Engineer: The target is a VOC domain-containing protein from Actinomycetes: MGETGAVPTITGFDHVALTVADLSVSVPFYTALWGLPPVASMNDGSFRRQVIALPGGTNLGLTEHDRAGAGFDPTAAGLDHIGFAVADRDELATWVRHLDGLGIEHSGPVEADYGVAVSFTDPDGVALELFVGRRAT

The starting binder is a nanobody, numbered sequentially along its chain: QLQLVESGGGLVQAGGSMRLSCAASGTLTIGLMGWHRQAPGKQRELVAKILADYPFYDDSVKGRFTISRDNTKNTVYLQMNSLKVEDTAVYYCAAYVFARGLLRYWGQGTQVTVSS

This is the structural model for those sequences.
């Protein structure tokens, strides 16, 4: 039982980095959304990045490249959306009021068999979701 | 529709202060407001933006300029202190609506001239 064969371990997600069109829009957006300022910045001459830490030790990177690429498309192969876990339905309702206070358009709570979610987008159209699973309701 | 009206520009001596205001009117809910500027022969560049109580400043103005916002009136202010000749530009108000995507609106601009 304590023996593991060939598969090494990981301890979870460490970070996700998003390409953004304009840090002066995205940094205030995510700072206000999470209520936390960026904790690190990087500049390699071809990009600038701001790093926002999330609860649980996961980081979110926001990267503005000197060369513009295609916009976000959830139907293209790659990222469809990012879901953030929320403790329960009462906390999700508080999140809805928070999004309203920031002027962020969203779906409101949408019920499904697997849980309840509130969907919205960041300034670049990246699909974001606040999610309460059925076992946490 | 969203309309932005800037006020407060004009002539000021170097070392002086000036306050710009921008009032938004219309039916849209505004998420982020701010200021850009354009000096003659240069590209329009960021000055500052604010969402709720969370400001973002260009490095060239940190410590000298303060952005603030009255959300009850959809009005953004830019307090400019320790003005330099290099701050001479047309200052444009900007407003951003966080819809499914980002909608951006500009004011018509107000001239700030800093004389030595």
């Amino acid at each position: 039982m304590g023996e593991t064969g060939a598969v090494p371990t990981i301890t979870g997600f460490d970070h996700v980095a998003l390409t953004v069109a304009d840090l002066s829009v995205s940094v205030p957006f995510y700072t206000a959304l999470w209520g936390l300022p960026p904790v690190a910045s990087m500049n390699d001459g071809s990009f600038r990045r701001q790093v926002i830490a999330l609860p649980g030790g996961t980081n979110l990177g926001l990267t503005e490249h000197d060369r513009a690429g295609a916009g976000f498309d959830p139907t293209a192969a790659g990222l469809d959306h990012i879901g953030f876990a929320v403790a329960d339905r009462d906390e999700l309702a508080t999140w809805v009021r928070h999004l309203d206070g920031l002027g962020i358009e969203h779906s409101g709570p949408v019920e499904a068999d697997y849980g309840v979610a509130v969907s919205f987008t960041d300034p670049d159209g990246v699909a974001l979701e606040l999610f309460v699973g059925r076992r946490a309701t | 529709q969203l309309q932005l009206v800037e006020s407060g520009g004009g002539l000021v001596q170097a070392g002086g202060s000036m306050r710009l205001s921008c009032a938004a009117s219309g039916t849209l809910t505004i998420g982020l407001m701010g200021w850009h500027r354009q000096a003659p022969g240069k590209q329009r560049e960021l000055v500052a933006k604010i969402l709720a109580d969370y400001p973002f400043y260009d490095d060239s103005v940190k410590g000298r300029f303060t952005i603030s916002r009255d959300n009850t009136k959809n009005t953004v202010y830019l307090q400019m202190n320790s003005l330099k000749v290099e701050d001479t530009a047309v200052y444009y108000c900007a407003a951003y609506v966080f819809a499914r995507g980002l909608l951006r609106y500009w004011g018509q601009g107000t001239q700030v001239t800093v004389s030595s």

How does it sit?

Analyst: All structures and binding effects here are computed, not measured, and may be mistaken. The binder's Leu32, Leu51, Tyr54 and Phe56 cover a helical stretch of the target around Ser24 to Ala32, and its Lys49 forms a salt bridge with target Asp22. In CDR3, Phe98 lies against target Phe29 and Ile104. Each round is compared with the best design so far, the reference.

Engineer: What does histidine in place of Arg100 do in CDR3?

Analyst: Predicted affinity falls sharply. Arg100 makes a backbone hydrogen bond to target Glu105, while the variant cannot be placed reliably. Histidine could offer the same backbone atoms, so that contact doesn't explain the loss.

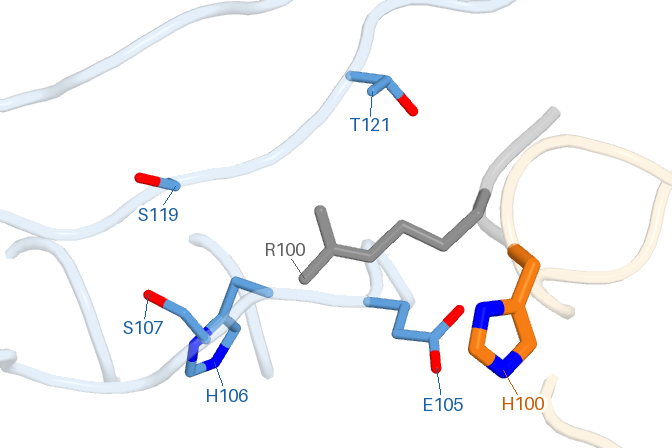
Histidine (orange) in place of Arg100 (gray), overlaid on the earlier pose, with target residues including Glu105 and Thr121 in blue. The close-ups each come from a single predicted structure, whose polar contacts are dashed; the text follows the consensus of the predictions, so the two can differ.

Engineer: And leucine in place of Tyr54, in CDR2?

Analyst: That is predicted to be very harmful. Tyrosine rests on target Thr31, Ala32 and Gly35, and with leucine no convincing binding arrangement emerges. A broad, flat ring may suit this end of the helix.

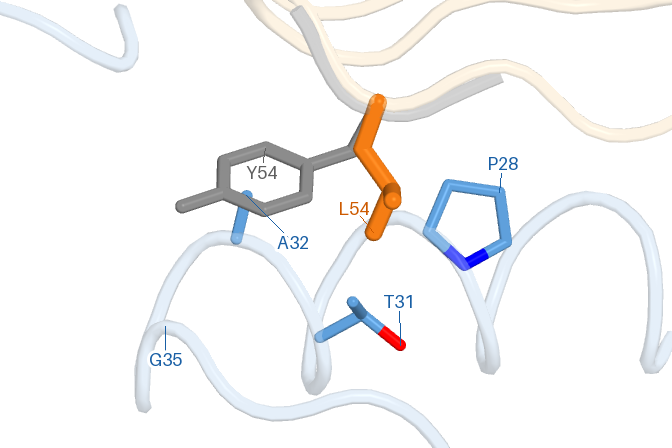
Leucine in place of Tyr54, overlaid on the earlier pose beside target Thr31, Ala32 and Gly35.

Engineer: What about lysine in place of both Thr29 and Ala99?

Analyst: The pair is predicted to bind more tightly and becomes the reference. In CDR1, Lys29 keeps threonine's contact with target Gly103. In CDR3, Lys99 lies against target Glu105, which alanine only grazed. Positive charge may suit this acidic area, though neither mutation can be credited separately.

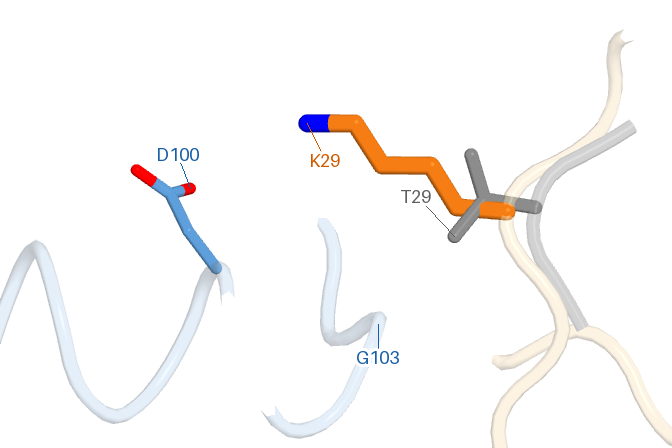
Lysine in place of Thr29, with target Asp100 and Gly103.

Engineer: Aspartate in place of Leu51, with serine in place of Phe98?

Analyst: Binding is far less likely, by the model. The original side chains share target Phe29 and between them cover its neighbours Pro28, Ala32, Leu102 and Ile104. The variant has no dependable pose, probably because small polar groups match this hydrophobic patch poorly.

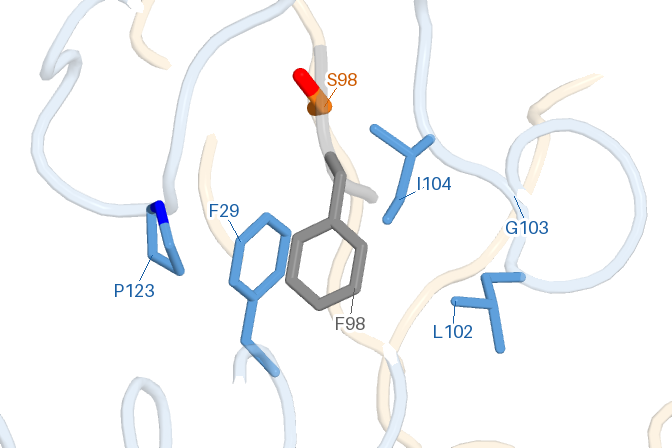
Serine in place of Phe98, overlaid on the earlier pose near target Phe29, Gly103 and Ile104.

Engineer: How about phenylalanine in place of Leu51 and valine in place of Tyr54?

Analyst: This variant is predicted to bind more weakly. Phe51 adds target Ile104 to leucine's contacts, and Val54 trades target Gly35 for Pro28. Meanwhile the binder's Phe98 loses Ile104 and its backbone hydrogen bond with target Glu105, suggesting that the new ring crowds it.

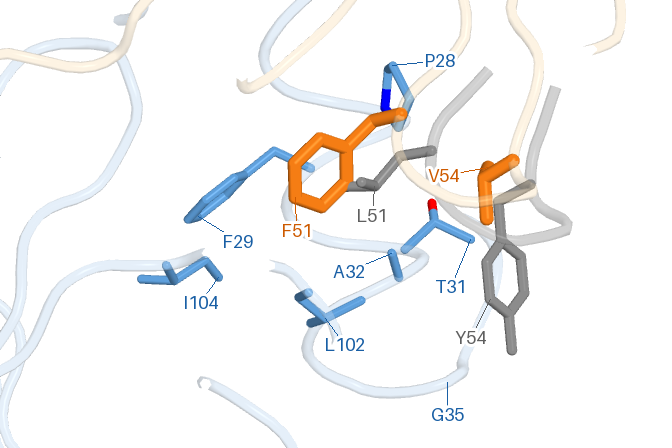
Phenylalanine in place of Leu51 and valine in place of Tyr54, with target Pro28, Phe29, Ala32 and Ile104.

Engineer: Tryptophan in place of Leu51, plus glutamine in place of Gly101?

Analyst: Predicted affinity falls steeply. Trp51 gains target Ile104 and a hydrogen bond to the backbone of target Leu102, but the binder's Phe98 again loses Ile104. Gln101 gives up glycine's backbone bond to target Thr121, and the binder's own Leu102 leaves target Val25 and Pro123. Either larger side chain could be unsettling CDR3.

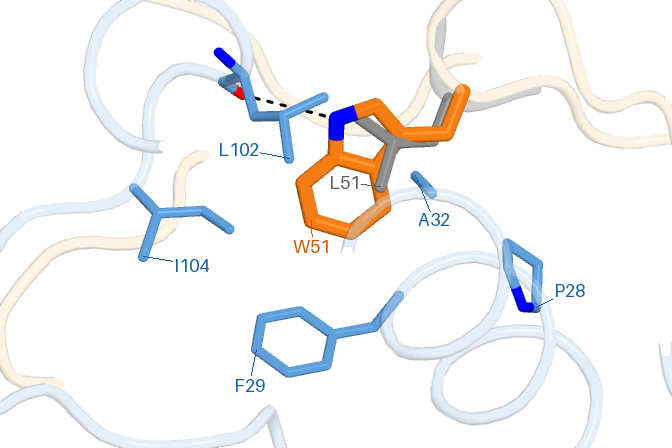
Tryptophan in place of Leu51, with target Phe29, Leu102 and Ile104.

Engineer: What happens with valine in place of the binder's Leu102?

Analyst: It is predicted to be helpful, and the reference takes it on. Leucine touched target Val25 and Pro123, whereas valine keeps only Pro123 and adds a backbone-to-backbone hydrogen bond with it. The shorter side chain may let CDR3 settle closer. Elsewhere, the binder's Lys49 trades its salt bridge with target Asp22 for a bond to the backbone of target Ser24. Binder Phe56 exchanges target Leu23 for Thr31, and framework Leu46 leaves Ser24.

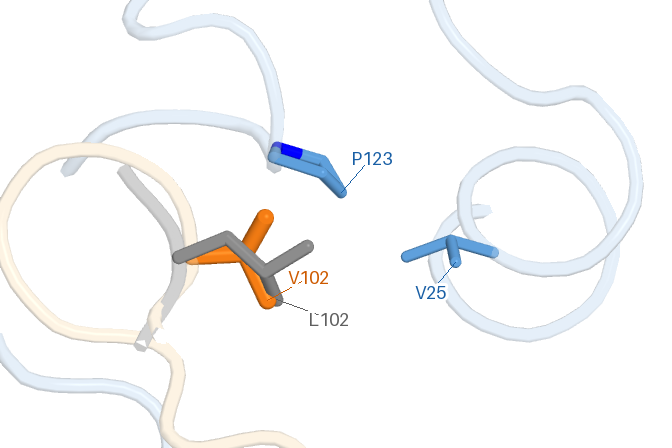
Valine in place of binder Leu102, with target Val25 and Pro123.

Engineer: Aspartate in place of Phe98 and serine in place of Val102?

Analyst: Together they are predicted to be very harmful. Phe98 held target Phe29, Ile104, Pro123 and Glu105, and Val102 held Pro123, but neither replacement keeps a lasting contact. The binder shifts, and its Lys29 loses target Asp100 and Gly103. CDR3 seems to need nonpolar anchoring.

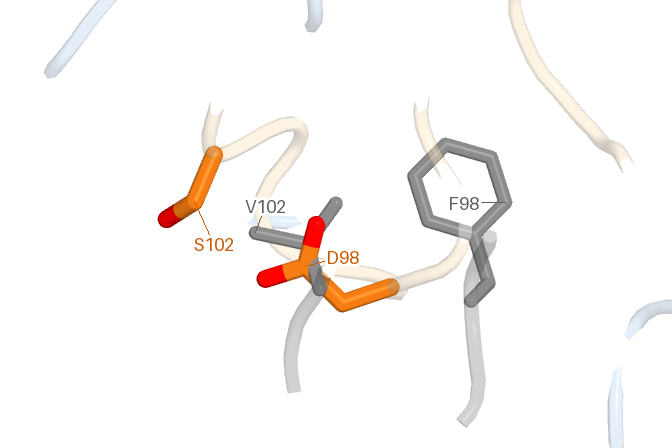
Aspartate in place of Phe98 and serine in place of Val102, with the old binder overlaid on the new pose.

Engineer: What of asparagine in place of Arg100, with lysine in place of Arg104?

Analyst: The pair is predicted to be harmless, with no clear gain, so the reference stays. Asn100 brushes target Glu105 and Thr121 just as arginine does. Further along CDR3, Arg104 forms a salt bridge with target Asp22, which lysine hardly reaches.

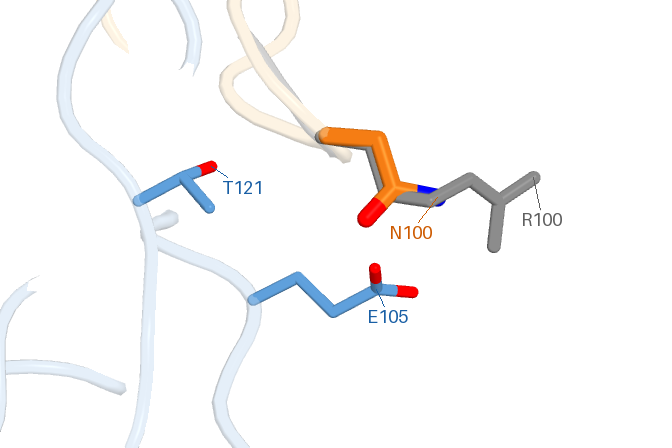
Asparagine in place of Arg100, with target Glu105 and Thr121.

Engineer: And threonine in place of Pro55, again with asparagine in place of Arg100?

Analyst: Predicted affinity rises, and both mutations enter the reference. Position 55, in CDR2, has no persistent target contact either way, and position 100 still only skims target Glu105 and Thr121. The contacts leave the gain unexplained.

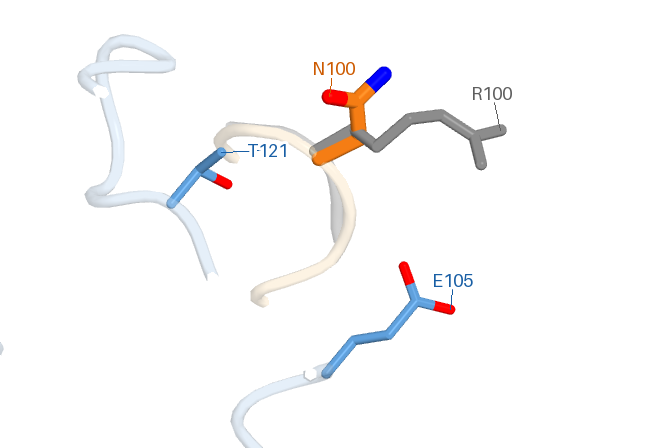
Asparagine in place of Arg100, beside target Glu105 and Thr121.

Engineer: Suppose alanine goes back in place of Lys99, and arginine in place of Asn100?

Analyst: The model makes that design less likely to bind. Ala99 still meets target Glu105, and position 100 keeps its faint contacts. Losing lysine's charge beside the glutamate could matter, but the two effects cannot be separated.

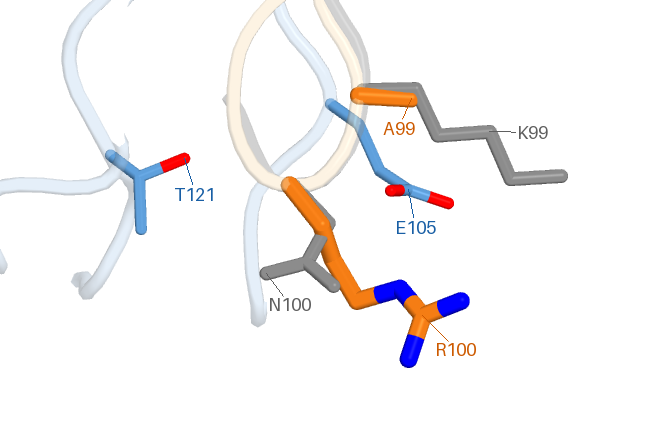
Alanine in place of Lys99 and arginine in place of Asn100, with target Glu105 and Thr121.

Engineer: Isoleucine in place of Gly101, and phenylalanine in place of Val102?

Analyst: This design is predicted to bind far more weakly. The reference residues bond through their backbones to target Thr121 and Pro123, while the variant finds no trustworthy placement. So close an approach may leave little room for bulk.

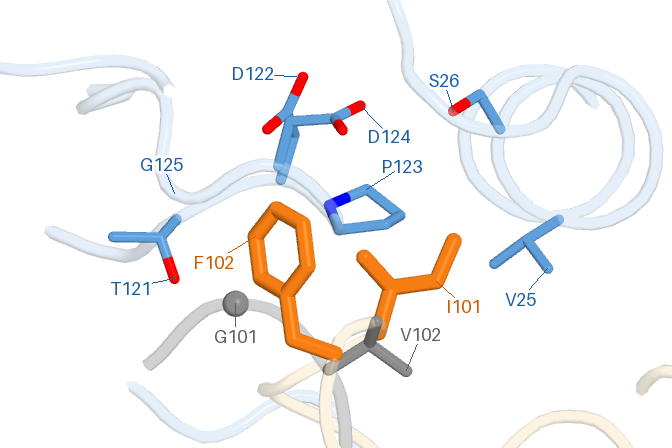
Isoleucine in place of Gly101 and phenylalanine in place of Val102, overlaid on the earlier pose near target Val25, Thr121 and Pro123.

Engineer: What does methionine in place of Arg104 do?

Analyst: It is predicted to be harmful. The salt bridge with target Asp22 disappears, and methionine finds no stable partner. As the only mutation here, it suggests that positive charge is useful at this position, consistent with lysine being tolerated in an earlier pair.

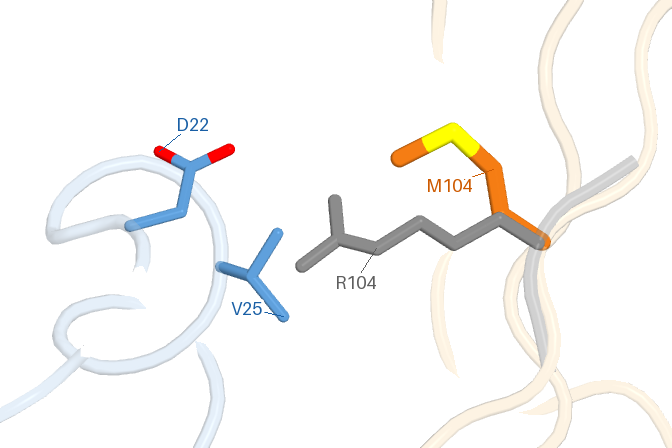
Methionine in place of Arg104, with target Asp22 and Val25.

Engineer: And asparagine in place of Tyr54?

Analyst: Predicted affinity falls. Of tyrosine's target partners, Thr31, Ala32 and Gly35, asparagine keeps only Ala32. As with leucine and valine, the likely shortcoming is the missing ring.

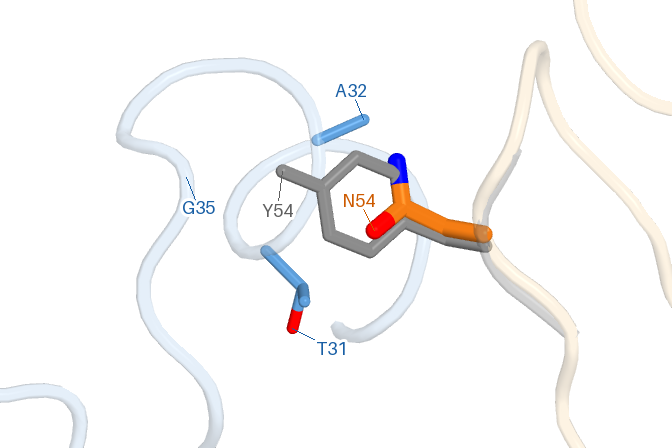
Asparagine in place of Tyr54, with target Thr31, Ala32 and Gly35.

Engineer: Alanine in place of Leu32, together with histidine in place of Gly101?

Analyst: By the model, binding becomes much less likely. In CDR1, alanine loses leucine's hold on target Val25 and Pro28. His101 exchanges glycine's bond to target Thr121 for contacts with target Asp124 and Gly125. Binder residues 99 and 100 pick up Thr121, but Lys49 loses contacts with target Ser24, and Phe98 with target Pro123. The new contacts apparently fail to compensate.

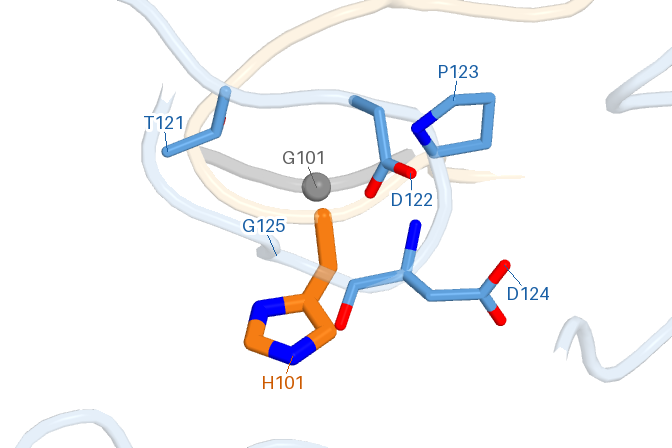
Histidine in place of Gly101, with target Thr121, Asp124 and Gly125.

Engineer: How about glycine in place of both Asp53 and Asn100?

Analyst: Predicted affinity is about unchanged, and the reference stands. Position 53, in CDR2, has no regular target partner before or after. Gly100 grazes target Glu105 and Thr121 as asparagine does, plus Gly125. Neither side chain appears to carry much of the interface.

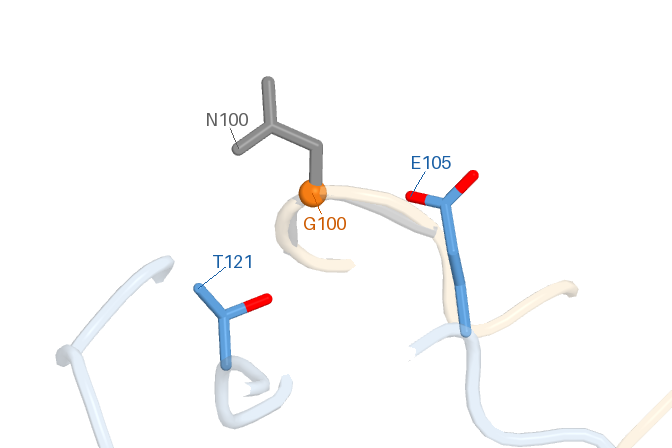
Glycine in place of Asn100, with target Glu105 and Thr121.

Engineer: Methionine in place of Leu51, with tryptophan in place of Val102?

Analyst: The combination is predicted to bind much more weakly. Met51 gains target Phe29 and Ile104 while losing target Leu102. Trp102 reaches target Val25 and still hydrogen-bonds to Pro123, but without valine's backbone-to-backbone pairing. The binder's Arg104 also loses its salt bridge with target Asp22, so the added bulk may displace CDR3.

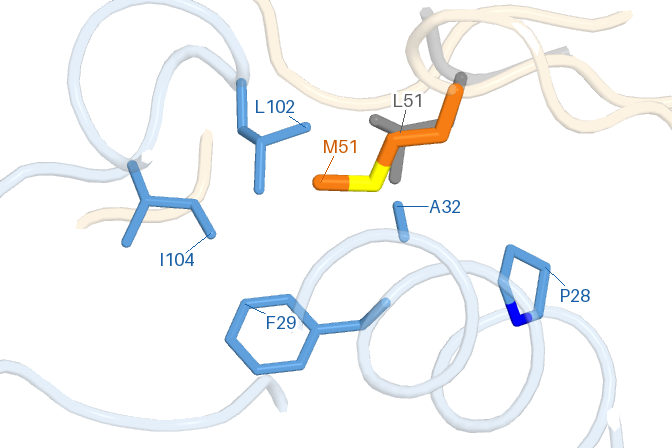
Methionine in place of Leu51, with target Phe29, Leu102 and Ile104.

Engineer: Which design is best overall?

Analyst: The reference from round ten, carrying Lys29, Thr55, Lys99, Asn100 and Val102: QLQLVESGGGLVQAGGSMRLSCAASGTLKIGLMGWHRQAPGKQRELVAKILADYTFYDDSVKGRFTISRDNTKNTVYLQMNSLKVEDTAVYYCAAYVFKNGVLRYWGQGTQVTVSS

It is predicted to bind far more tightly than the start, with a confidently modelled interface.

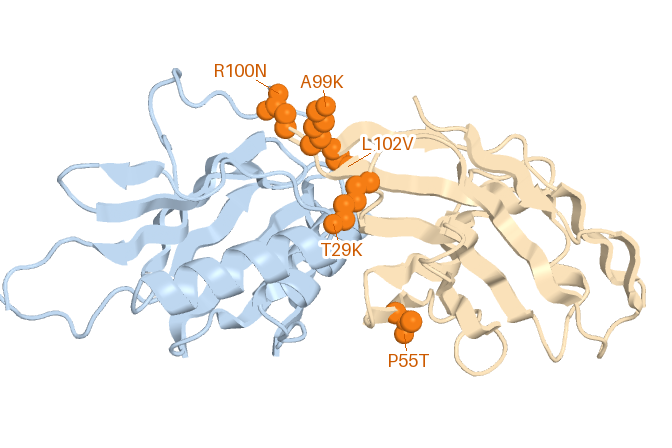
The final complex, with the target pale blue, the binder pale orange and the side chains that differ from the start as orange spheres.

Engineer: So what does this target want from a binder?

Analyst: The predictions favor hydrophobic cover for the target's helix and nearby Ile104, using leucines at binder positions 32 and 51, tyrosine at 54 and phenylalanine at 98. Of these, only Tyr54 is tested on its own. The binder's Lys49, Phe56 and Tyr96 also contact the helix but are never varied.

In CDR3, they favor compact Gly101 and Val102, whose backbones bond to target Thr121 and Pro123. They also favor positive charge near the target's acidic residues: binder Arg104 at Asp22 and, less certainly, binder Lys99 at Glu105 and Lys29 at the backbone of Asp100.

The things to avoid are replacing the ring at binder position 54, removing the charge at 104 and putting histidine at 100. Paired mutations also argue against small polar residues at 51, 98 and 102, and against extra bulk at 51, 101 and 102, where new contacts repeatedly come with losses elsewhere in CDR3.